User: The target is 5-formyltetrahydrofolate cyclo-ligase from Ignavibacteriota.

Target sequence: MTKPQLRTQILSRREALSPEVRAEYSHKITQTLTSLPQFLTAETIHCYLSFGTEVDTSEIRLAAFAAGKRVAIPILEKNTPILKHCIIQEHFEFTNGHWNVPVPTGIEVGLLSAEELAMTEKDIIIVPLVAFDKEKHRLGYGKGFYDRFLQHEKALKIGIAFSLQEVGQIPFESHDEVLSMIITENPQY

Starting minibinder: MKKIKKKKIAEVYEELLELEKKIYPKLTDEEAELADDFFDDLNFLLFNFSHSSDEFSAEEVLDELKEEVDDEISKKLYKIAKEFLKQFENR

This is the structural model for those sequences.
Amino acid sequence: MTKPQLRTQILSRREALSPEVRAEYSHKITQTLTSLPQFLTAETIHCYLSFGTEVDTSEIRLAAFAAGKRVAIPILEKNTPILKHCIIQEHFEFTNGHWNVPVPTGIEVGLLSAEELAMTEKDIIIVPLVAFDKEKHRLGYGKGFYDRFLQHEKALKIGIAFSLQEVGQIPFESHDEVLSMIITENPQY
Amino acid sequence: MKKIKKKKIAEVYEELLELEKKIYPKLTDEEAELADDFFDDLNFLLFNFSHSSDEFSAEEVLDELKEEVDDEISKKLYKIAKEFLKQFENR
Repeated sequence: MTKPQLRTQILSRREALSPEVRAEYSHKITQTLTSLPQFLTAETIHCYLSFGTEVDTSEIRLAAFAAGKRVAIPILEKNTPILKHCIIQEHFEFTNGHWNVPVPTGIEVGLLSAEELAMTEKDIIIVPLVAFDKEKHRLGYGKGFYDRFLQHEKALKIGIAFSLQEVGQIPFESHDEVLSMIITENPQY
Repeated sequence: MKKIKKKKIAEVYEELLELEKKIYPKLTDEEAELADDFFDDLNFLLFNFSHSSDEFSAEEVLDELKEEVDDEISKKLYKIAKEFLKQFENR
């Protein structure tokens, strides 16, 4: 099965999950993540704004704000494969950006490179994914943004997913990044 | 006026997978690599548009997809995707 075929299959499965179960599972994932020693000590949490049927990341960001941590989000730009980043505050409002991905209102200022964000091995990057395997390979949405972003980052790379997104084997290429950890609603997954 | 309903998106993905299974055996290895890029774009767009509102048009998806179409195989796949997506606008 090709990478696009795997994406299509898993996206279909995830769409079938009820909103109520998705919210319950997202809450369990948040509880596991925010209880990690690594979360408790992190100074920066890099965490995408969840969209559609993704694991809901809002409680993760709220927990990070409540703990006084710096919270950063990725910003996609249409004409480059390189992510930019924005440090956000709890009161920020969001609108639709490229491909209807949420962005802060008035985002054209304050964008940072990964180098300017200056995350360290103490910090955490929450990584979106479509599928994962037992070797902690991930299948993203196919644009390569996170593969490029993660390549040089020392921060802890945590994938979050519903257990239904597990597959037997992800087609892995030499430039793909392996996750440090994967958290699902299942404690053993 | 014609729209694809958000509640149909799981069915769209299921039928898209069957379409992909019919297309790939007919491709050379080089053509398959280009098709991978095309279907990655289509999957990404379907995910984003289906979660922006209760419905969306095939044209909204196709307009974004067209920006990445610049070789003979992706041009052929674009025509196939257009016919595929339009089937759902009346369901």

Advisor: All structures and binding outcomes here are computed predictions, not measurements.

User: The first candidate combines D36T and S52P in the binder's second helix. Asp36 rests on target Pro4, and Ser52 hydrogen-bonds to target Asn100. What happens?

Advisor: Predicted affinity is much lower, and no reliable binding arrangement emerges. Proline may disrupt the helix, though either substitution could be responsible. The starting design remains the running best.

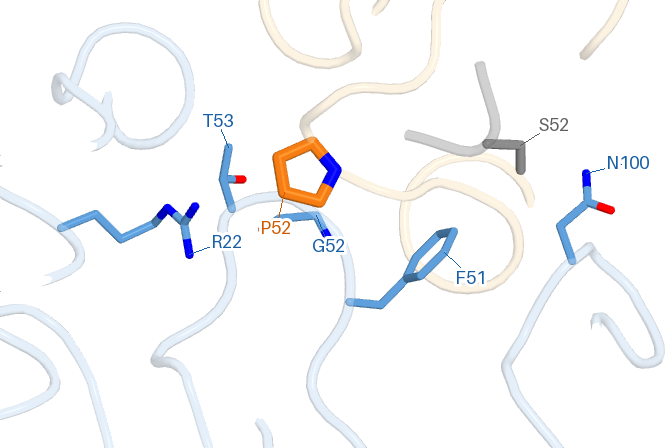
S52P is overlaid on the earlier pose, old side chain gray and new orange, with target Arg22, Phe51, Gly52, Thr53 and Asn100 in blue. Each close-up shows one of several predicted models, with close polar atoms joined by dashes; the description keeps to bonds found in a majority of the models.

User: What about K21E with S52H? Lys21, in the first helix, grazes target Gln5, while Ser52 bonds to target Asn100.

Advisor: Predicted affinity is about the same, so neither is kept. Glu21 stays marginal. His52 touches target Phe51 and Asn100 and hydrogen-bonds to Asn96 and the Asn100 backbone, perhaps making up for serine's bond.

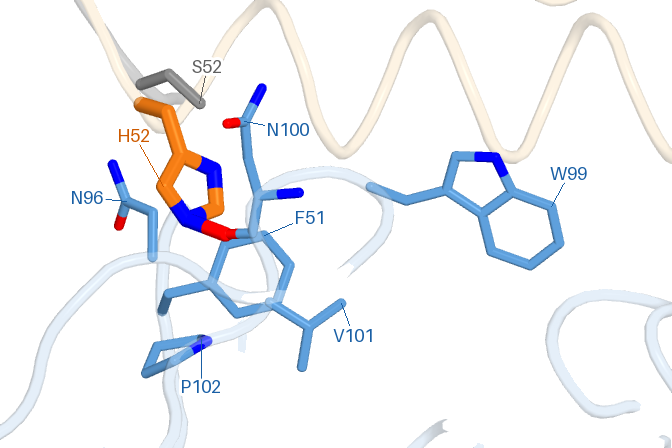
S52H is shown with target Phe51, Asn96, Trp99 and Asn100.

User: And Y13F with F47Y? Tyr13, in the first helix, lies against target Thr8, Leu11, Ser12 and Glu15. Phe47, in the second, meets target Phe51, Glu54 and Tyr141.

Advisor: This pair is expected to help greatly and becomes the running best. Phe13 keeps the same neighbors. Tyr47 still meets both aromatic rings and adds hydrogen bonds to target Arg14 and the backbone of Phe51 and Thr53. Its hydroxyl plausibly satisfies polar groups beside an oily patch, although neither substitution is tested alone.

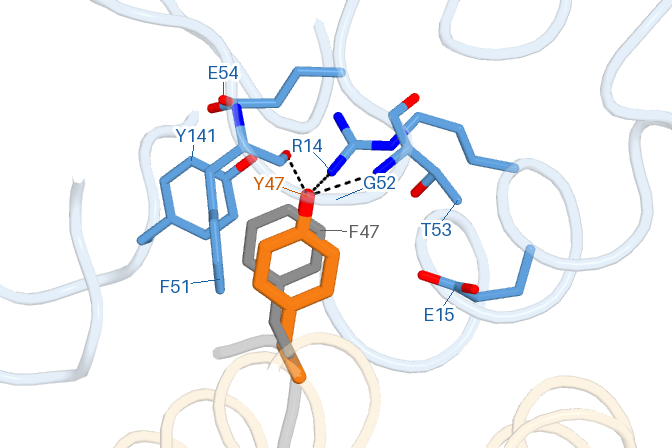
F47Y is shown with target Arg14, Phe51, Thr53, Glu54 and Tyr141.

User: How do N48I and H51N fare? In the second helix, Asn48 touches target Phe51 and Trp99, while His51 hydrogen-bonds to target Glu15 and contacts Phe51 and Gly52.

Advisor: Predicted affinity is higher, and both are carried forward. Ile48 meets the same rings, which probably suit a hydrocarbon better than an amide. Asn51 preserves the Glu15 bond with a smaller side chain. Their separate contributions are unknown.

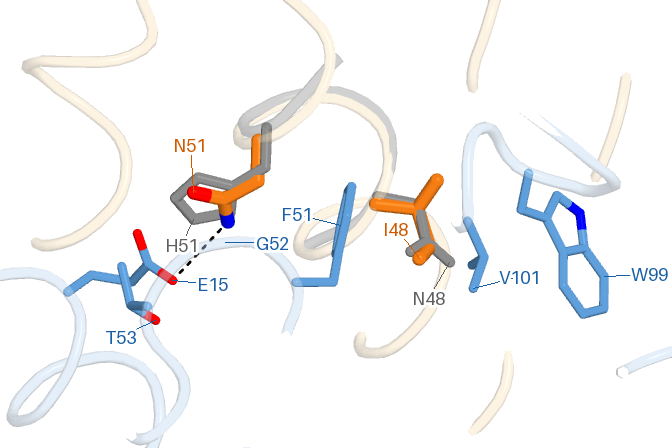
H51N and N48I appear with target Glu15, Phe51, Gly52 and Trp99.

User: What of F13Y with K21W? Phe13 covers target Thr8, Leu11, Ser12 and Glu15, and Lys21 just brushes target Met1 and Gln5.

Advisor: Together they are expected to hurt, and are dropped. Tyr13 keeps those partners, Trp21 settles against target Met1, and binder Tyr47 loses contact with target Glu15. Burying an unpaired hydroxyl at position 13 might be costly, but the tryptophan could also be responsible.

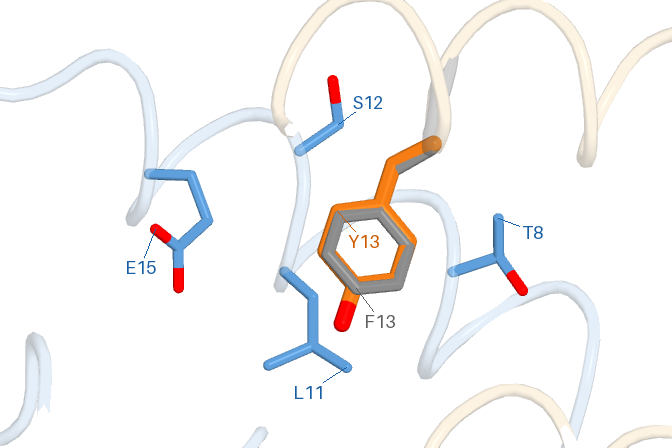
F13Y is shown with target Thr8, Leu11, Ser12 and Glu15.

User: Suppose the candidate carries D36N and Y47R. Asp36 touches target Pro4, while Tyr47 bonds to target Arg14 and the Phe51 and Thr53 backbone.

Advisor: Predicted affinity is far lower, so the running best stands. The binder sits differently, with Asn36 against target Lys3 and Pro4. Arg47 forms a salt bridge with target Glu54 and contacts Tyr48, Phe51 and Tyr141. That charge pair may be a poor exchange for tyrosine's hydrogen bonds.

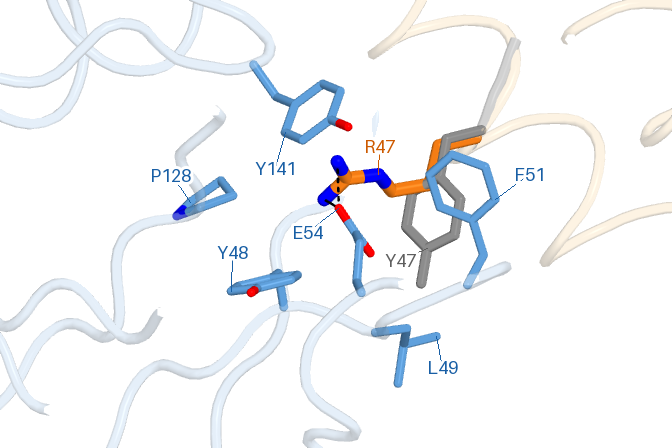
Y47R appears with target Tyr48, Phe51, Glu54 and Tyr141, with the old binder overlaid on the new pose.

User: How about D36Q and S52F, where Asp36 meets target Pro4 and Ser52 bonds to target Asn100?

Advisor: These are expected to hurt badly and are not kept. Gln36 reaches target Thr2 and Pro4, and Phe52 leans on Asn100 without a hydrogen bond. Losing that bond, or aspartate's negative charge, could explain the drop.

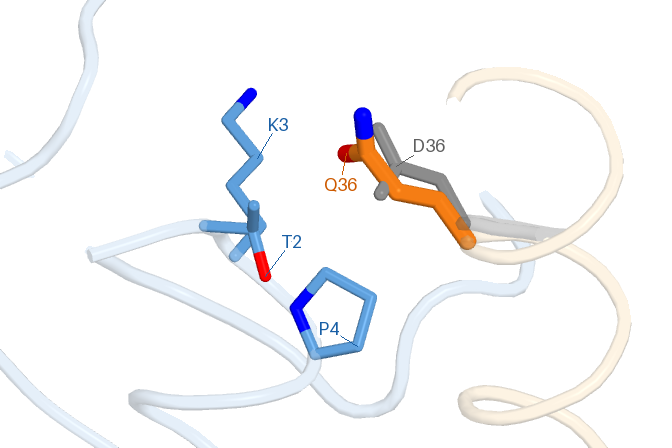
D36Q is shown with target Thr2, Lys3 and Pro4.

User: What does L45F do alone? Leu45, in the second helix, has no consistent target contact.

Advisor: Predicted affinity is essentially unchanged, and leucine stays. Phe45 reaches target Trp99, but this extra aromatic contact apparently adds little.

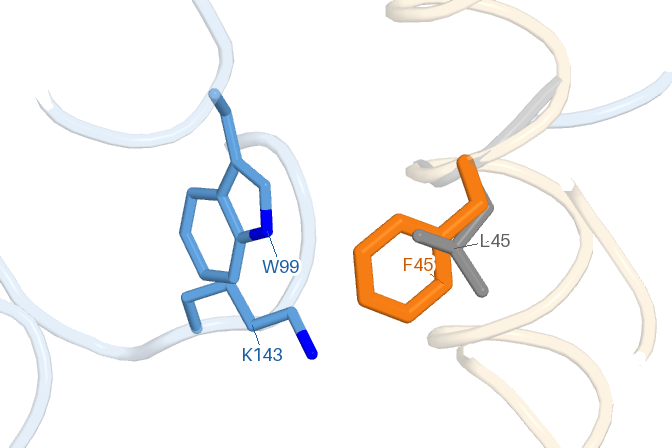
L45F is shown with target Trp99 and Lys143.

User: Consider F13Y with Y47Q. Phe13 lies along the target helix from Thr8 to Glu15, and Tyr47 bonds to target Arg14, Phe51 and Thr53.

Advisor: The candidate has much lower predicted affinity and is set aside. Tyr13 keeps the same contacts. Gln47 touches target Leu11 and Tyr141 but makes none of tyrosine's hydrogen bonds. A flexible amide probably cannot replace a rigid ring holding a hydroxyl in place, though F13Y may share the cost.

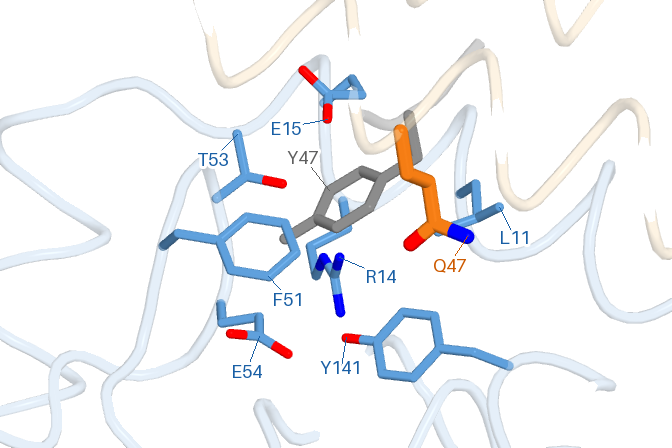
Y47Q appears with target Leu11, Arg14, Phe51, Thr53 and Tyr141.

User: And E14R? Glu14, in the first helix, only skims target Ser12.

Advisor: No real change in affinity is predicted, so Glu14 remains. Arg14 hardly reaches Ser12 either, suggesting that charge matters little at this peripheral position.

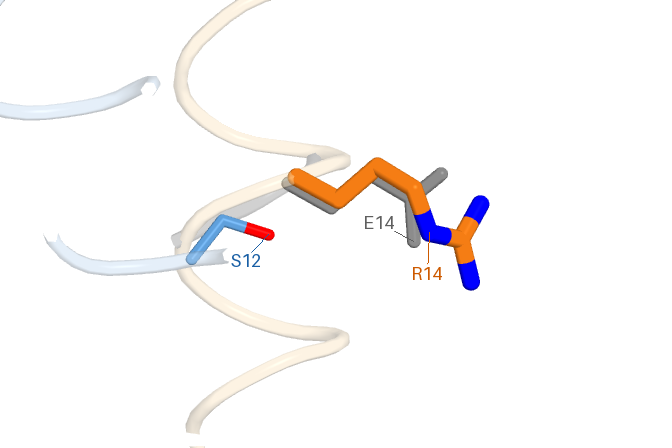
E14R is shown with target Ser12.

User: What about L17Q with S52I? Leu17 sits against target Gln5, Thr8 and Gln9, and Ser52 bonds to target Asn100.

Advisor: Predicted affinity is much lower, and both are discarded. Gln17 retains Thr8 and Gln9 but loses Gln5, while Ile52 touches Asn100 without bonding. Looser packing along the first helix and the missing hydrogen bond are both plausible causes.

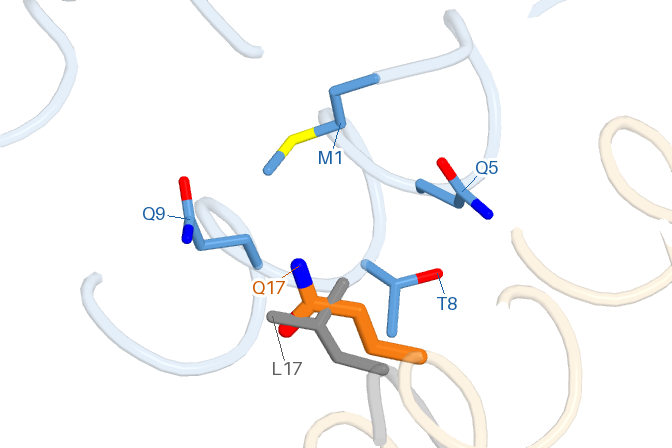
L17Q is shown with target Met1, Gln5, Thr8 and Gln9.

User: Another candidate pairs A10V with E14Q. Ala10 makes a backbone hydrogen bond with target Ser12 and nestles against Glu15 and Ala16; Glu14 grazes that same serine.

Advisor: The pair is expected to hurt greatly, leaving the running best unchanged. Val10 keeps only Glu15, Gln14 stays marginal, and binder Ile9 and Phe13 both lose target Glu15. Since position 14 tolerates arginine, the likelier cause is branched valine crowding a spot where the helices approach closely.

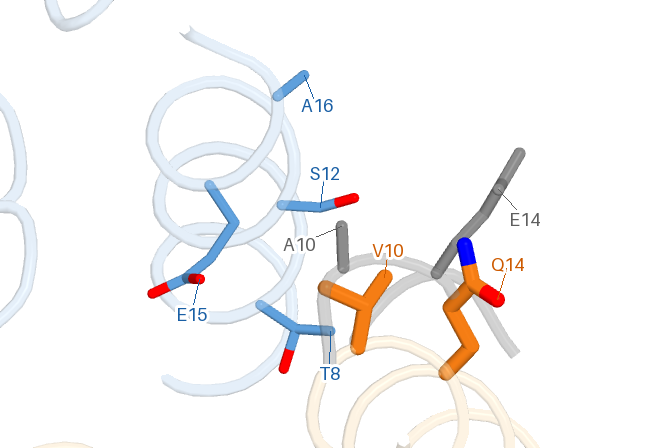
A10V and E14Q appear with target Thr8, Ser12, Glu15 and Ala16.

User: What happens with N51I and S52I? Binder Asn51 and Ser52 hydrogen-bond to target Glu15 and Asn100, respectively.

Advisor: Predicted affinity is far lower, so neither carries forward. Ile51 still touches target Phe51 and Gly52, and Ile52 touches target Asn100, but both hydrogen bonds vanish. This end of the helix seems to need polar groups.

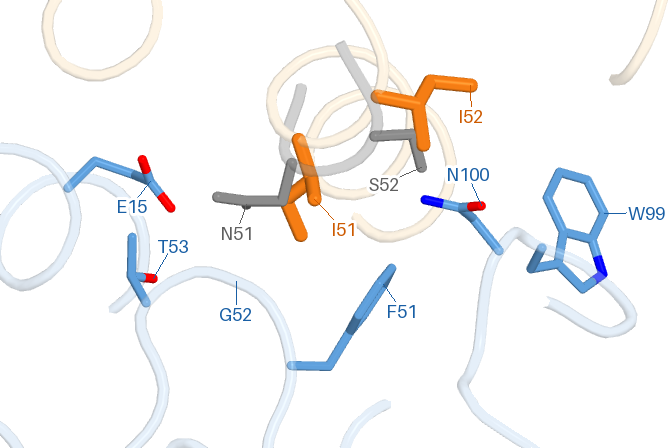
N51I and S52I appear with target Glu15, Phe51, Gly52 and Asn100.

User: And L17F alone, replacing the leucine against target Gln5, Thr8 and Gln9?

Advisor: It is expected to hurt, so leucine stays. Phe17 keeps those partners and adds target Met1, so the contacts do not explain the loss.

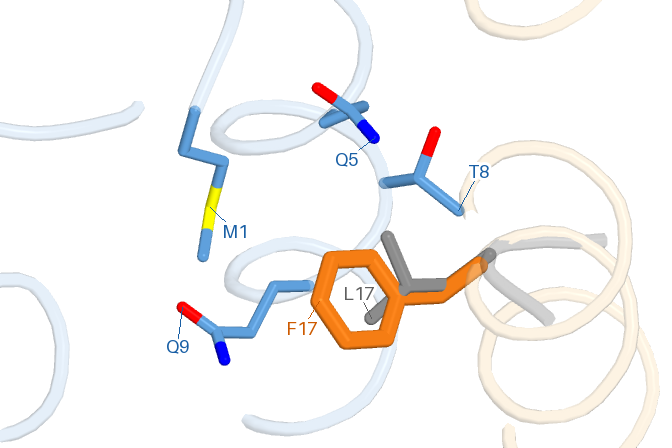
L17F is shown with target Met1, Gln5, Thr8 and Gln9.

User: How does F13M with L16R fare? Phe13 covers target Thr8, Leu11, Ser12 and Glu15, and binder Leu16 also touches Thr8.

Advisor: Predicted affinity is much lower, and the candidate is dropped. The binder cannot be placed reliably, so its new contacts are unknown. Removing a ring and adding a charge may spoil the first helix's nonpolar face.

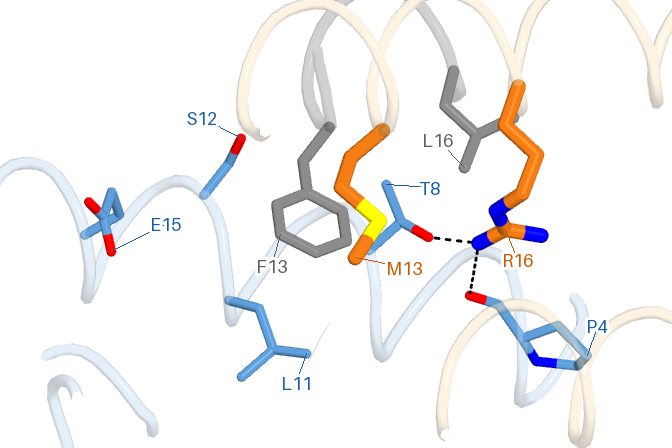
F13M and L16R appear with target Pro4, Thr8, Leu11, Ser12 and Glu15.

User: What does E20S do? Glu20, in the first helix, touches target Gln5 and Thr8 and hydrogen-bonds to the latter.

Advisor: Predicted affinity is higher, making this the running best. Ser20 hydrogen-bonds to target Gln5 instead. A small neutral side chain may fit here without the cost of stripping water from a carboxylate.

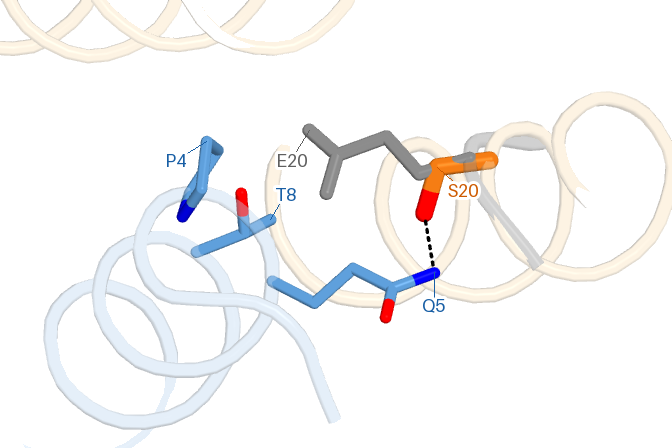
E20S is shown with target Pro4, Gln5 and Thr8.

User: Which design is best overall, and what does this target want from a binder?

Advisor: The best carries Y13F, E20S, F47Y, N48I and H51N, with a confidently modelled interface and much higher predicted affinity than the start.

Final sequence: MKKIKKKKIAEVFEELLELSKKIYPKLTDEEAELADDFFDDLNFLLYIFSNSSDEFSAEEVLDELKEEVDDEISKKLYKIAKEFLKQFENR

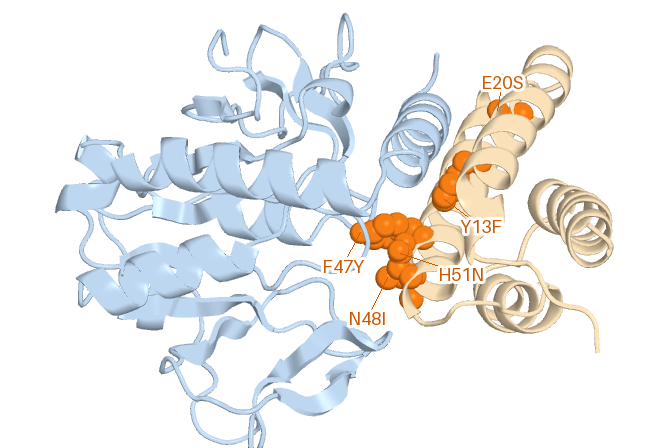
The final complex shows the target in pale blue and the binder in pale orange, with substituted side chains as orange spheres.

On the binder's first helix, the predictions favor a mostly nonpolar face against the target helix from Gln5 to Ala16: small Ala10, aromatic Phe13, and leucines at 16 and 17, followed by small, polar Ser20.

On the second helix, they favor Tyr47, which combines aromatic packing with hydrogen bonds to target Arg14 and the nearby loop backbone. With binder Phe44 and Ile48, it covers target Phe51, Trp99 and Tyr141. Binder Asp40 and Asp41 pair with target Arg7 and Lys143, and binder Asn43 bonds to target Pro4 and Thr8, though these positions and Phe44 are never varied. Polar side chains are favored at binder positions 51 and 52, although Ser52 has no steady contact in the final model.

The predictions argue against replacing Tyr47, enlarging Ala10, putting phenylalanine at 17, adding charge at 16, or placing proline or oily residues at 52. Every candidate altering Asp36 also fares poorly. Apart from L17F, these warnings rest on paired substitutions, so the individual causes remain uncertain.